# Editing a minibinder against a HAD-IA family hydrolase

The target is a HAD-IA family hydrolase from Eubacteriales Family XIII. Incertae Sedis.

Target sequence: MKKKHIIFDFDGTIFDSNRVIVASWQEVFRHYTGKEGRVEDIYHTFGETIRYTVKKFFPQANVDEAVQIYRNYQQAHYDGMVGLFDGTREMMDRMVEGGHTLSVVTSRTKVTTLNYMKELGIRDYFDVLITCDDTDKHKPDPTPLRMALEELSAKPEDAIMLGDTKFDIGCCNNAGVDSILVGWSHDIDENELKELGFRPTYRVETPADVLKLI

Starting binder: RKLTEQEIEVLAKAYKILIRIAENKIERARSGEYNKSPYARENFRENFEHLISLLERLREILKKAS

Folding the sequences together gives this model.
Amino acid sequence: MKKKHIIFDFDGTIFDSNRVIVASWQEVFRHYTGKEGRVEDIYHTFGETIRYTVKKFFPQANVDEAVQIYRNYQQAHYDGMVGLFDGTREMMDRMVEGGHTLSVVTSRTKVTTLNYMKELGIRDYFDVLITCDDTDKHKPDPTPLRMALEELSAKPEDAIMLGDTKFDIGCCNNAGVDSILVGWSHDIDENELKELGFRPTYRVETPADVLKLI
Amino acid sequence: RKLTEQEIEVLAKAYKILIRIAENKIERARSGEYNKSPYARENFRENFEHLISLLERLREILKKAS
């Protein structure tokens, strides 16, 4: 066993929510501007908290109102748009069978994260769940990952994190934790990673390939 | 109501995974890992109690189906 503790981002890593997240932001854009936002601008926000992204896109808007529009749209339209990425449940089963702990560090809120975990039947896989509600310091700041490590009683070298965004990779770099950039979710801006000095430890194309690294 | 063979198979697989999760937690507890911080100790207690309750419920469901 190379890594005892496996840590996941949720959205875009194990939870396939990319389509509904884009659609939810386009609804917020329609509300405030009368037009949909550019999809590429929305992709650059993946991994941010909802509140941070609202303040960035709509600095004059009431943040609570915008967050509610986002959440209401997602709640009303998620059916048929979300699920687990193919192969991730088998990957998690193999990790459990291998004696690993599984945990989540996400920029999503606790309530919605738990609701989706329960609906997907994956809540019990995870020993630790750190959400945007647990700290004011968000990825790529190492704080949420360090909080997870403390709850696990784990050293950084005994953990590895899977993520799909620059925020995940930067968080790992800043915490001294090995990172896996997953290739099954969405394209990532490699030039931006270089500019930020964020370096993934590994890149994988499928969930099955993760099992070789742990 | 009667469970289909497919439903029984799904529940039996879930039961096996939850048992393995419980075994992993016991192994960590025996090594003293959960005693290294108050957060780890409390997290273990809450998760383990929930897991045992869930296993008991699943065992009863599978027992009635057999």

All structures and binding changes here are computed predictions, with none measured in the lab.

1. Problem: The binder's Ala14 has no steady target contact, and its Tyr39 rests against target Glu151. Is A14F/Y39R a predicted improvement over the starting design? Solution: Yes, a large one, and it becomes the incumbent. Phe14 meets target Gly121, while Arg39 forms salt bridges with target Asp134 and Glu151. A positive charge probably suits that acidic pair, though this round isolates neither edit.

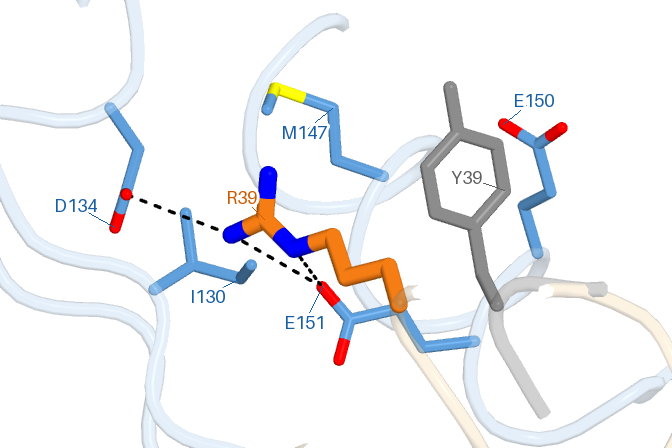
Y39R near target Asp134 and Glu151, with the old side chain gray, the new one orange and target residues blue. The close-ups each come from a single predicted structure, whose polar contacts are dashed; the text follows the consensus of the predictions, so the two can differ.

2. Problem: The binder's Glu9, Pro38 and Lys63 lack steady target contacts. True or false: E9A/P38E/K63E would impair recognition. Solution: False; predicted recognition stays about the same, and the incumbent stands. The replacements do not engage the target either, which likely explains the indifference.

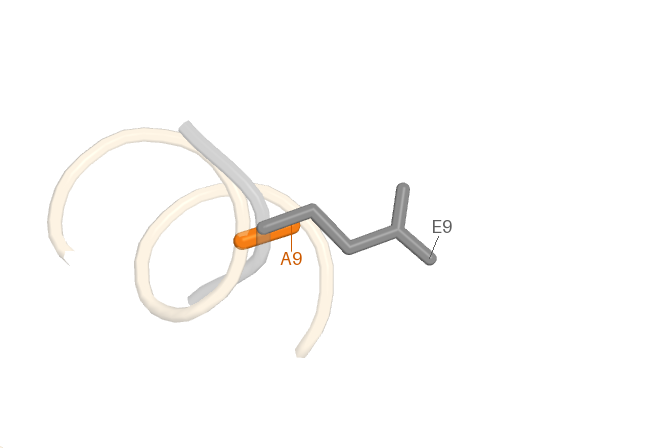
E9A, with no target residue close enough to draw.

3. Problem: Binder Ile21 lies against target Val96 and Tyr125; binder Leu51 touches target Asp124 and hydrogen-bonds to it through its own backbone. Would switching to I21V/L51F improve the design? Solution: No, it is a large predicted setback. No reliable bound arrangement emerges, so contacts cannot show which edit is responsible.

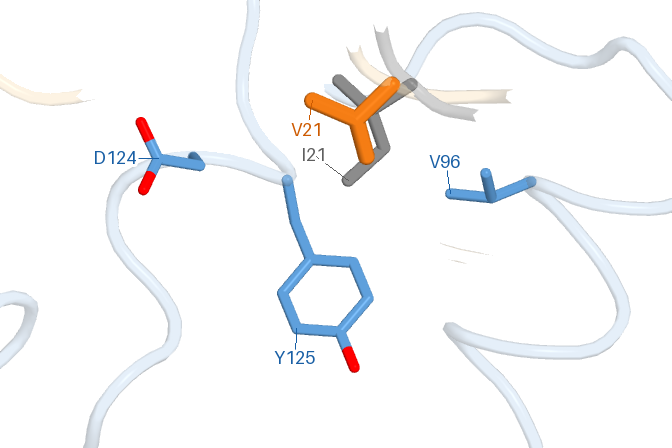
I21V beside target Val96, Asp124 and Tyr125.

4. Problem: Arg28, on the binder's first helix, touches target Thr101 and forms a salt bridge with target Asp127. Does R28H disrupt association? Solution: Yes, severely, in the prediction. The binder sits differently, and His28 finds no steady partner. Shorter and mostly neutral, histidine probably cannot replace arginine's reach and charge.

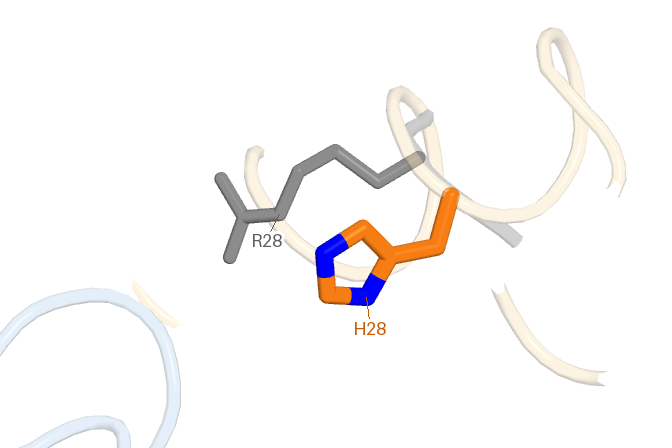
R28H, with the old binder overlaid on the new placement and no target residue near enough to draw.

5. Problem: Binder Asn24 hydrogen-bonds to the backbone of target Val96. Is N24R a gain, a loss or neutral? Solution: A large predicted loss. Arg24 reaches target Thr101, Asp127 and the Tyr125 backbone, while binder Lys25 loses its salt bridge to Asp127. In this setting, the arginine may compete with its neighbors for partners.

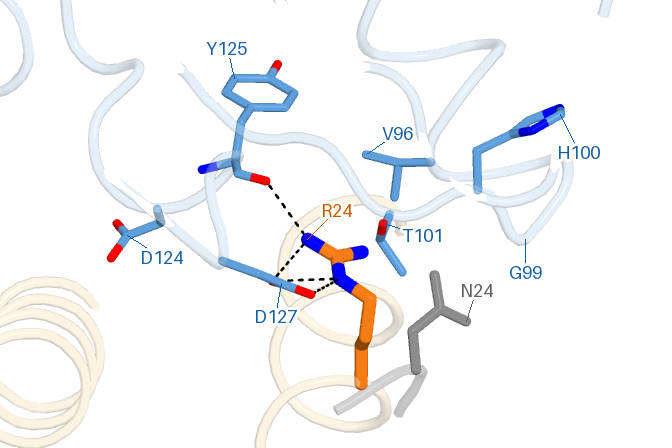
N24R among target Val96, Thr101, Tyr125 and Asp127.

6. Problem: The binder's Lys36 touches target Ser153, its Arg39 pairs with target Asp134 and Glu151, and its Leu51 meets target Asp124. Does K36Y/R39K/L51V improve on the incumbent? Solution: No, predicted binding takes a big step backward. The binder relocates, with Lys39 against target Gly80 and neither Tyr36 nor Val51 in steady contact. Losing the salt bridges may contribute, but the edits cannot be separated.

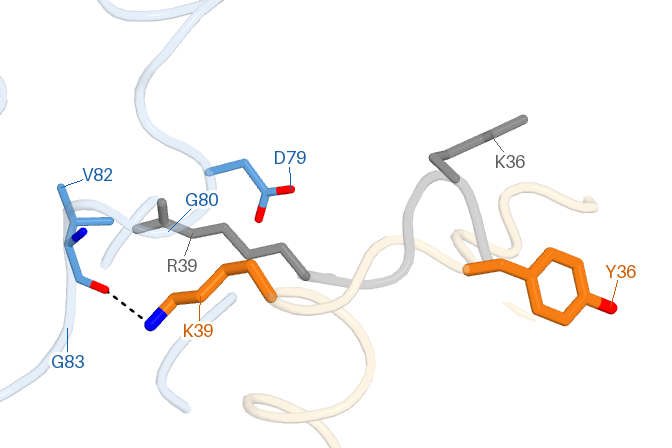
K36Y/R39K near target Asp79, Gly80 and Val82, with the old binder overlaid on the new placement.

7. Problem: Binder Phe14 touches target Gly121, and binder Ile17 nestles among target Asp93, Glu97 and Tyr125. True or false: F14R/I17R would impair recognition. Solution: True; predicted recognition suffers greatly. The binder docks differently, with both arginines pairing with target Asp127. Trading nonpolar packing for charge probably undermines the original fit.

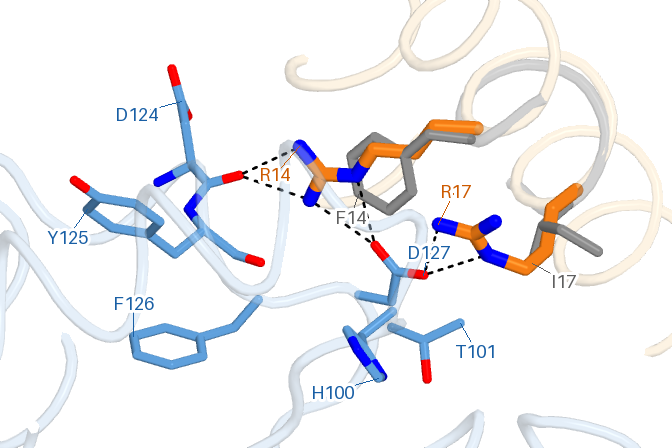
F14R/I17R near target Thr101, Tyr125 and Asp127, with the old binder overlaid on the new placement.

8. Problem: Binder Ile21 contacts target Val96 and Tyr125. Would I21V alone improve the design? Solution: No, it is predicted to be a lateral move and is not kept. Val21 retains only target Val96, which binder Ile17 now also touches. A smaller hydrophobe seems adequate, implicating L51F, alone or in combination, in round 3.

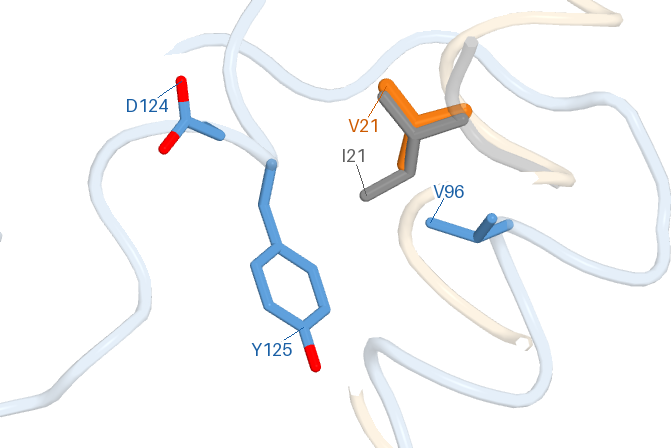
I21V with target Val96, Asp124 and Tyr125.

9. Problem: On the binder's second helix, Arg39 bridges target Asp134 and Glu151, and Leu51 touches target Asp124. Does R39M/L51Y disrupt association? Solution: Yes, modelled association is much poorer. Met39 lies against target Glu150 and Glu151 without salt bridges, while Tyr51 still contacts Asp124. Lost charge, added aromatic bulk or both could be responsible.

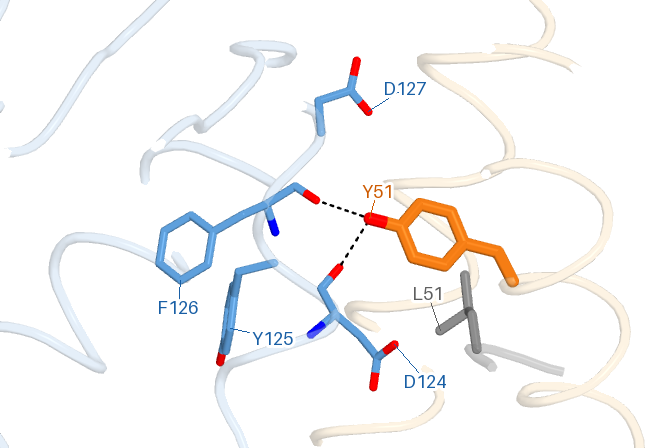
L51Y beside target Asp124, Tyr125, Phe126 and Asp127.

10. Problem: Binder Arg20 lies across target Val96 and Glu97, hydrogen-bonding to the latter's backbone. Label R20G as gain, loss or neutral. Solution: A large computed loss. The binder shifts, and Gly20 only grazes target Asp124. Glycine removes the side-chain contacts and may also loosen the helix.

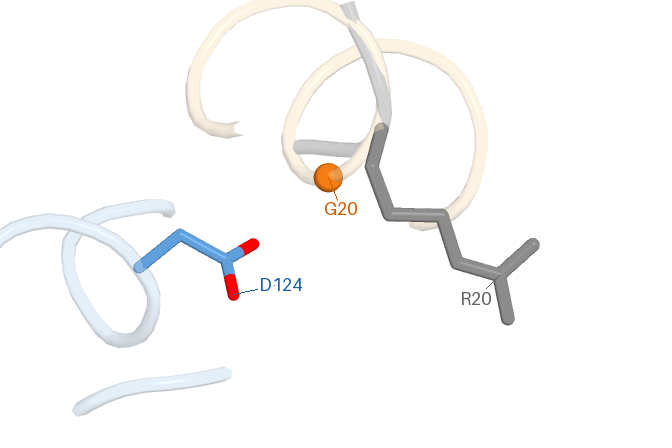
R20G near target Asp124, with the old binder overlaid on the new placement.

11. Problem: Binder Lys25 forms a salt bridge with target Asp127. Is K25Q an improvement over the incumbent? Solution: No, it is a predicted step backward. The binder settles differently, leaving Gln25 without steady contact. A neutral amide probably cannot substitute for the charge pair.

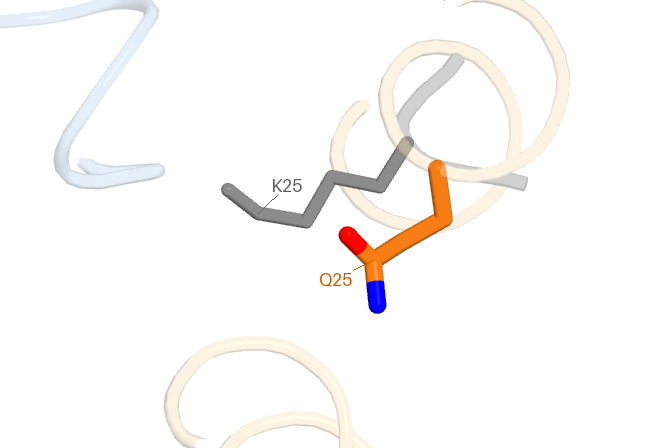
K25Q, with the old binder overlaid on the new placement and no target residue within drawing range.

12. Problem: Binder Lys25 still pairs with target Asp127. True or false: K25R would impair recognition. Solution: False; predicted recognition improves, and this becomes the incumbent. Arg25 keeps the salt bridge and adds hydrogen bonds to the backbones of target Asp124 and Phe126. Its guanidinium group likely helps by combining charge with several hydrogen-bond donors.

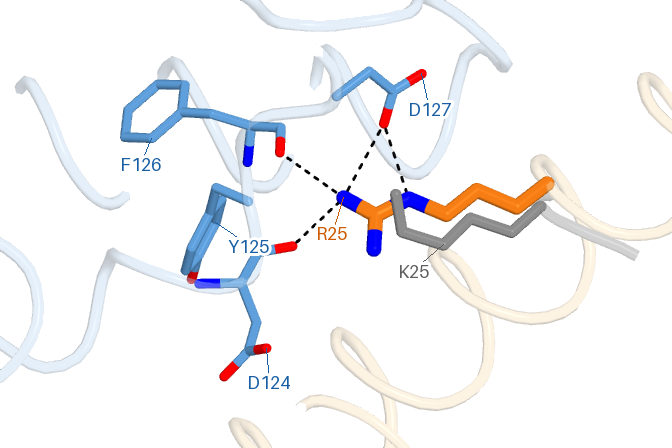
K25R beside target Asp124, Phe126 and Asp127.

13. Problem: Binder Ala12 has no steady contact, while Asn35, in the binder's loop, engages target Glu150, Glu151 and Ser153. Would adopting A12K/N35S improve the design? Solution: No, it is a major predicted setback. The binder cannot be placed with confidence, so contacts offer no explanation.

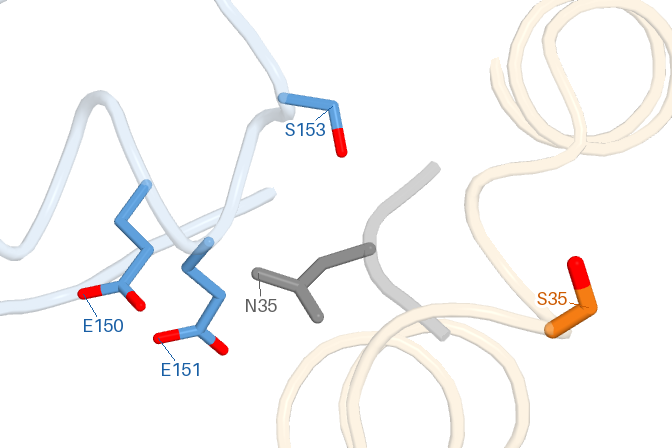
N35S near target Glu150, Glu151 and Ser153, with the variant overlaid on the earlier placement.

14. Problem: The binder's Asn24 bonds to the target's Val96 backbone, its Asn35 engages target Glu150, Glu151 and Ser153, and its Pro38 has no steady partner. Does N24R/N35S/P38E disrupt association? Solution: No, predicted association improves, and all three edits join the incumbent. Arg24 meets target Gly99 and the His100 backbone, Ser35 hydrogen-bonds with target Glu150, Glu151 and Ser153, and Glu38 stays unengaged. Binder Tyr34 gains contact with target Asp127 as binder Arg28 loses its salt bridge there. Unlike in round 5, Arg24 leaves Asp127 alone, perhaps because Arg25 now holds it, but no single edit can take the credit.

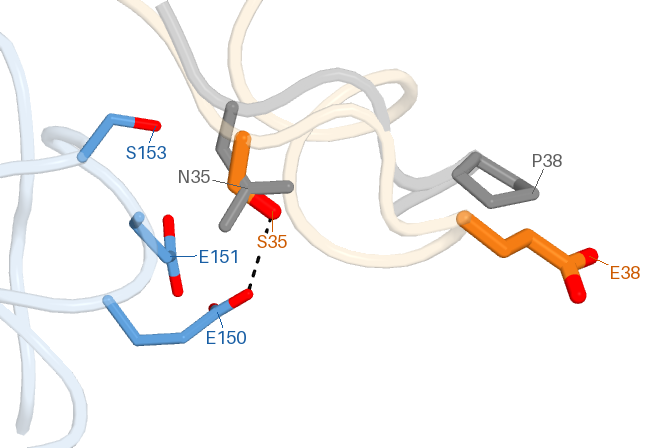
N35S/P38E with target Glu150, Glu151 and Ser153.

15. Problem: Binder Ile21 still rests on target Val96 and Tyr125. Is I21K a gain, a loss or neutral? Solution: A large predicted loss. No dependable complex emerges. Since valine is tolerated in round 8, this nonpolar patch probably disfavors a charge.

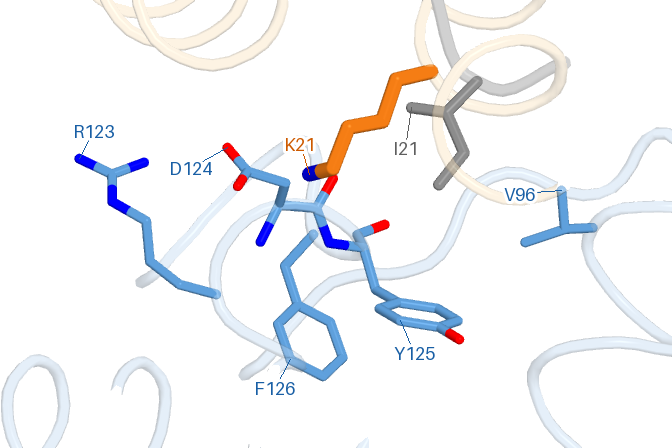
I21K near target Val96 and Tyr125, with the variant overlaid on the earlier placement.

16. Problem: Binder Leu54 only brushes target Asp124. Does L54K improve on the incumbent? Solution: No, predicted binding is on par, and the edit is dropped. Lys54 also just skims Asp124, apparently too peripheral to form a useful salt bridge.

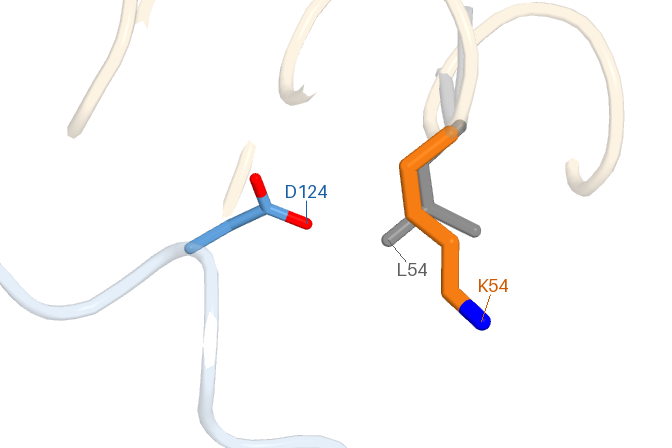
L54K near target Asp124.

17. Problem: Binder Tyr34 hydrogen-bonds to target Asp127 and leans on it and Leu152; binder Ala40 touches target Glu151. True or false: Y34E/A40L would impair recognition. Solution: True; predicted recognition falls sharply. The binder's placement is uncertain. Glutamate might repel Asp127, or leucine might crowd Glu151.

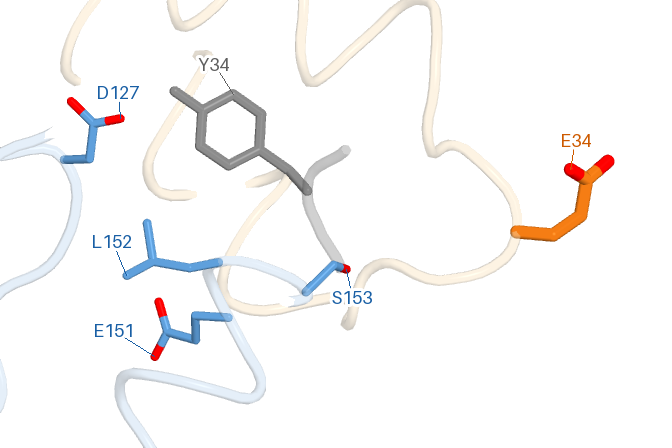
Y34E near target Asp127 and Leu152, with the variant overlaid on the earlier placement.

18. Problem: Binder Tyr34 spans target Asp127 and Leu152. Would swapping the incumbent for Y34N improve the design? Solution: No, it is a large predicted setback. No trustworthy arrangement appears. Asparagine can hydrogen-bond, but probably lacks the reach and packing surface of tyrosine's ring.

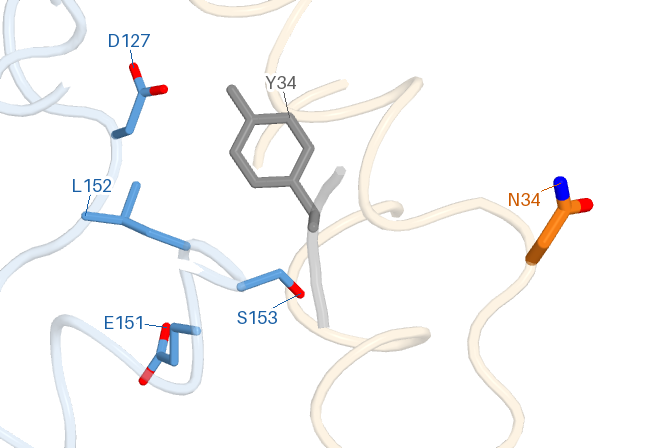
Y34N near target Asp127 and Leu152, with the variant overlaid on the earlier placement.

The best design comes from round 14 and carries A14F/N24R/K25R/N35S/P38E/Y39R. It is predicted to bind far better than the start, with a confidently modelled interface.

Final binder: RKLTEQEIEVLAKFYKILIRIAERRIERARSGEYSKSERARENFRENFEHLISLLERLREILKKAS

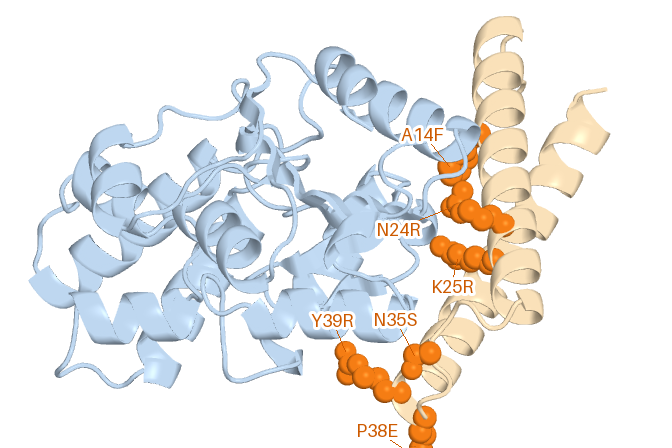
The final complex, with the target pale blue, the binder pale orange and side chains that differ from the start as orange spheres.

The predictions favor a first helix that combines nonpolar packing with long, basic side chains. Binder Ile17 and Ile21 cover target Val96 and Tyr125, with valine tolerated at 21. Binder Arg20, Arg25 and Arg28 hydrogen-bond to the target's backbone, and Arg25 also pairs with target Asp127. In the binder's loop, Tyr34 supplies a ring and hydroxyl for target Leu152 and Asp127. On the second helix, the favored designs set Arg39 against target Asp134 and Glu151, and Leu51 against target Asp124, although neither position is edited alone.

The predictions disfavor charge on the binder's nonpolar patch, glycine at 20, glutamine at 25, histidine at 28 and a small polar residue at 34. Binder Arg24 and Ser35 depend on context, each appearing in both a gain and a loss, while the edits at peripheral positions 9, 54 and 63 bring no predicted benefit.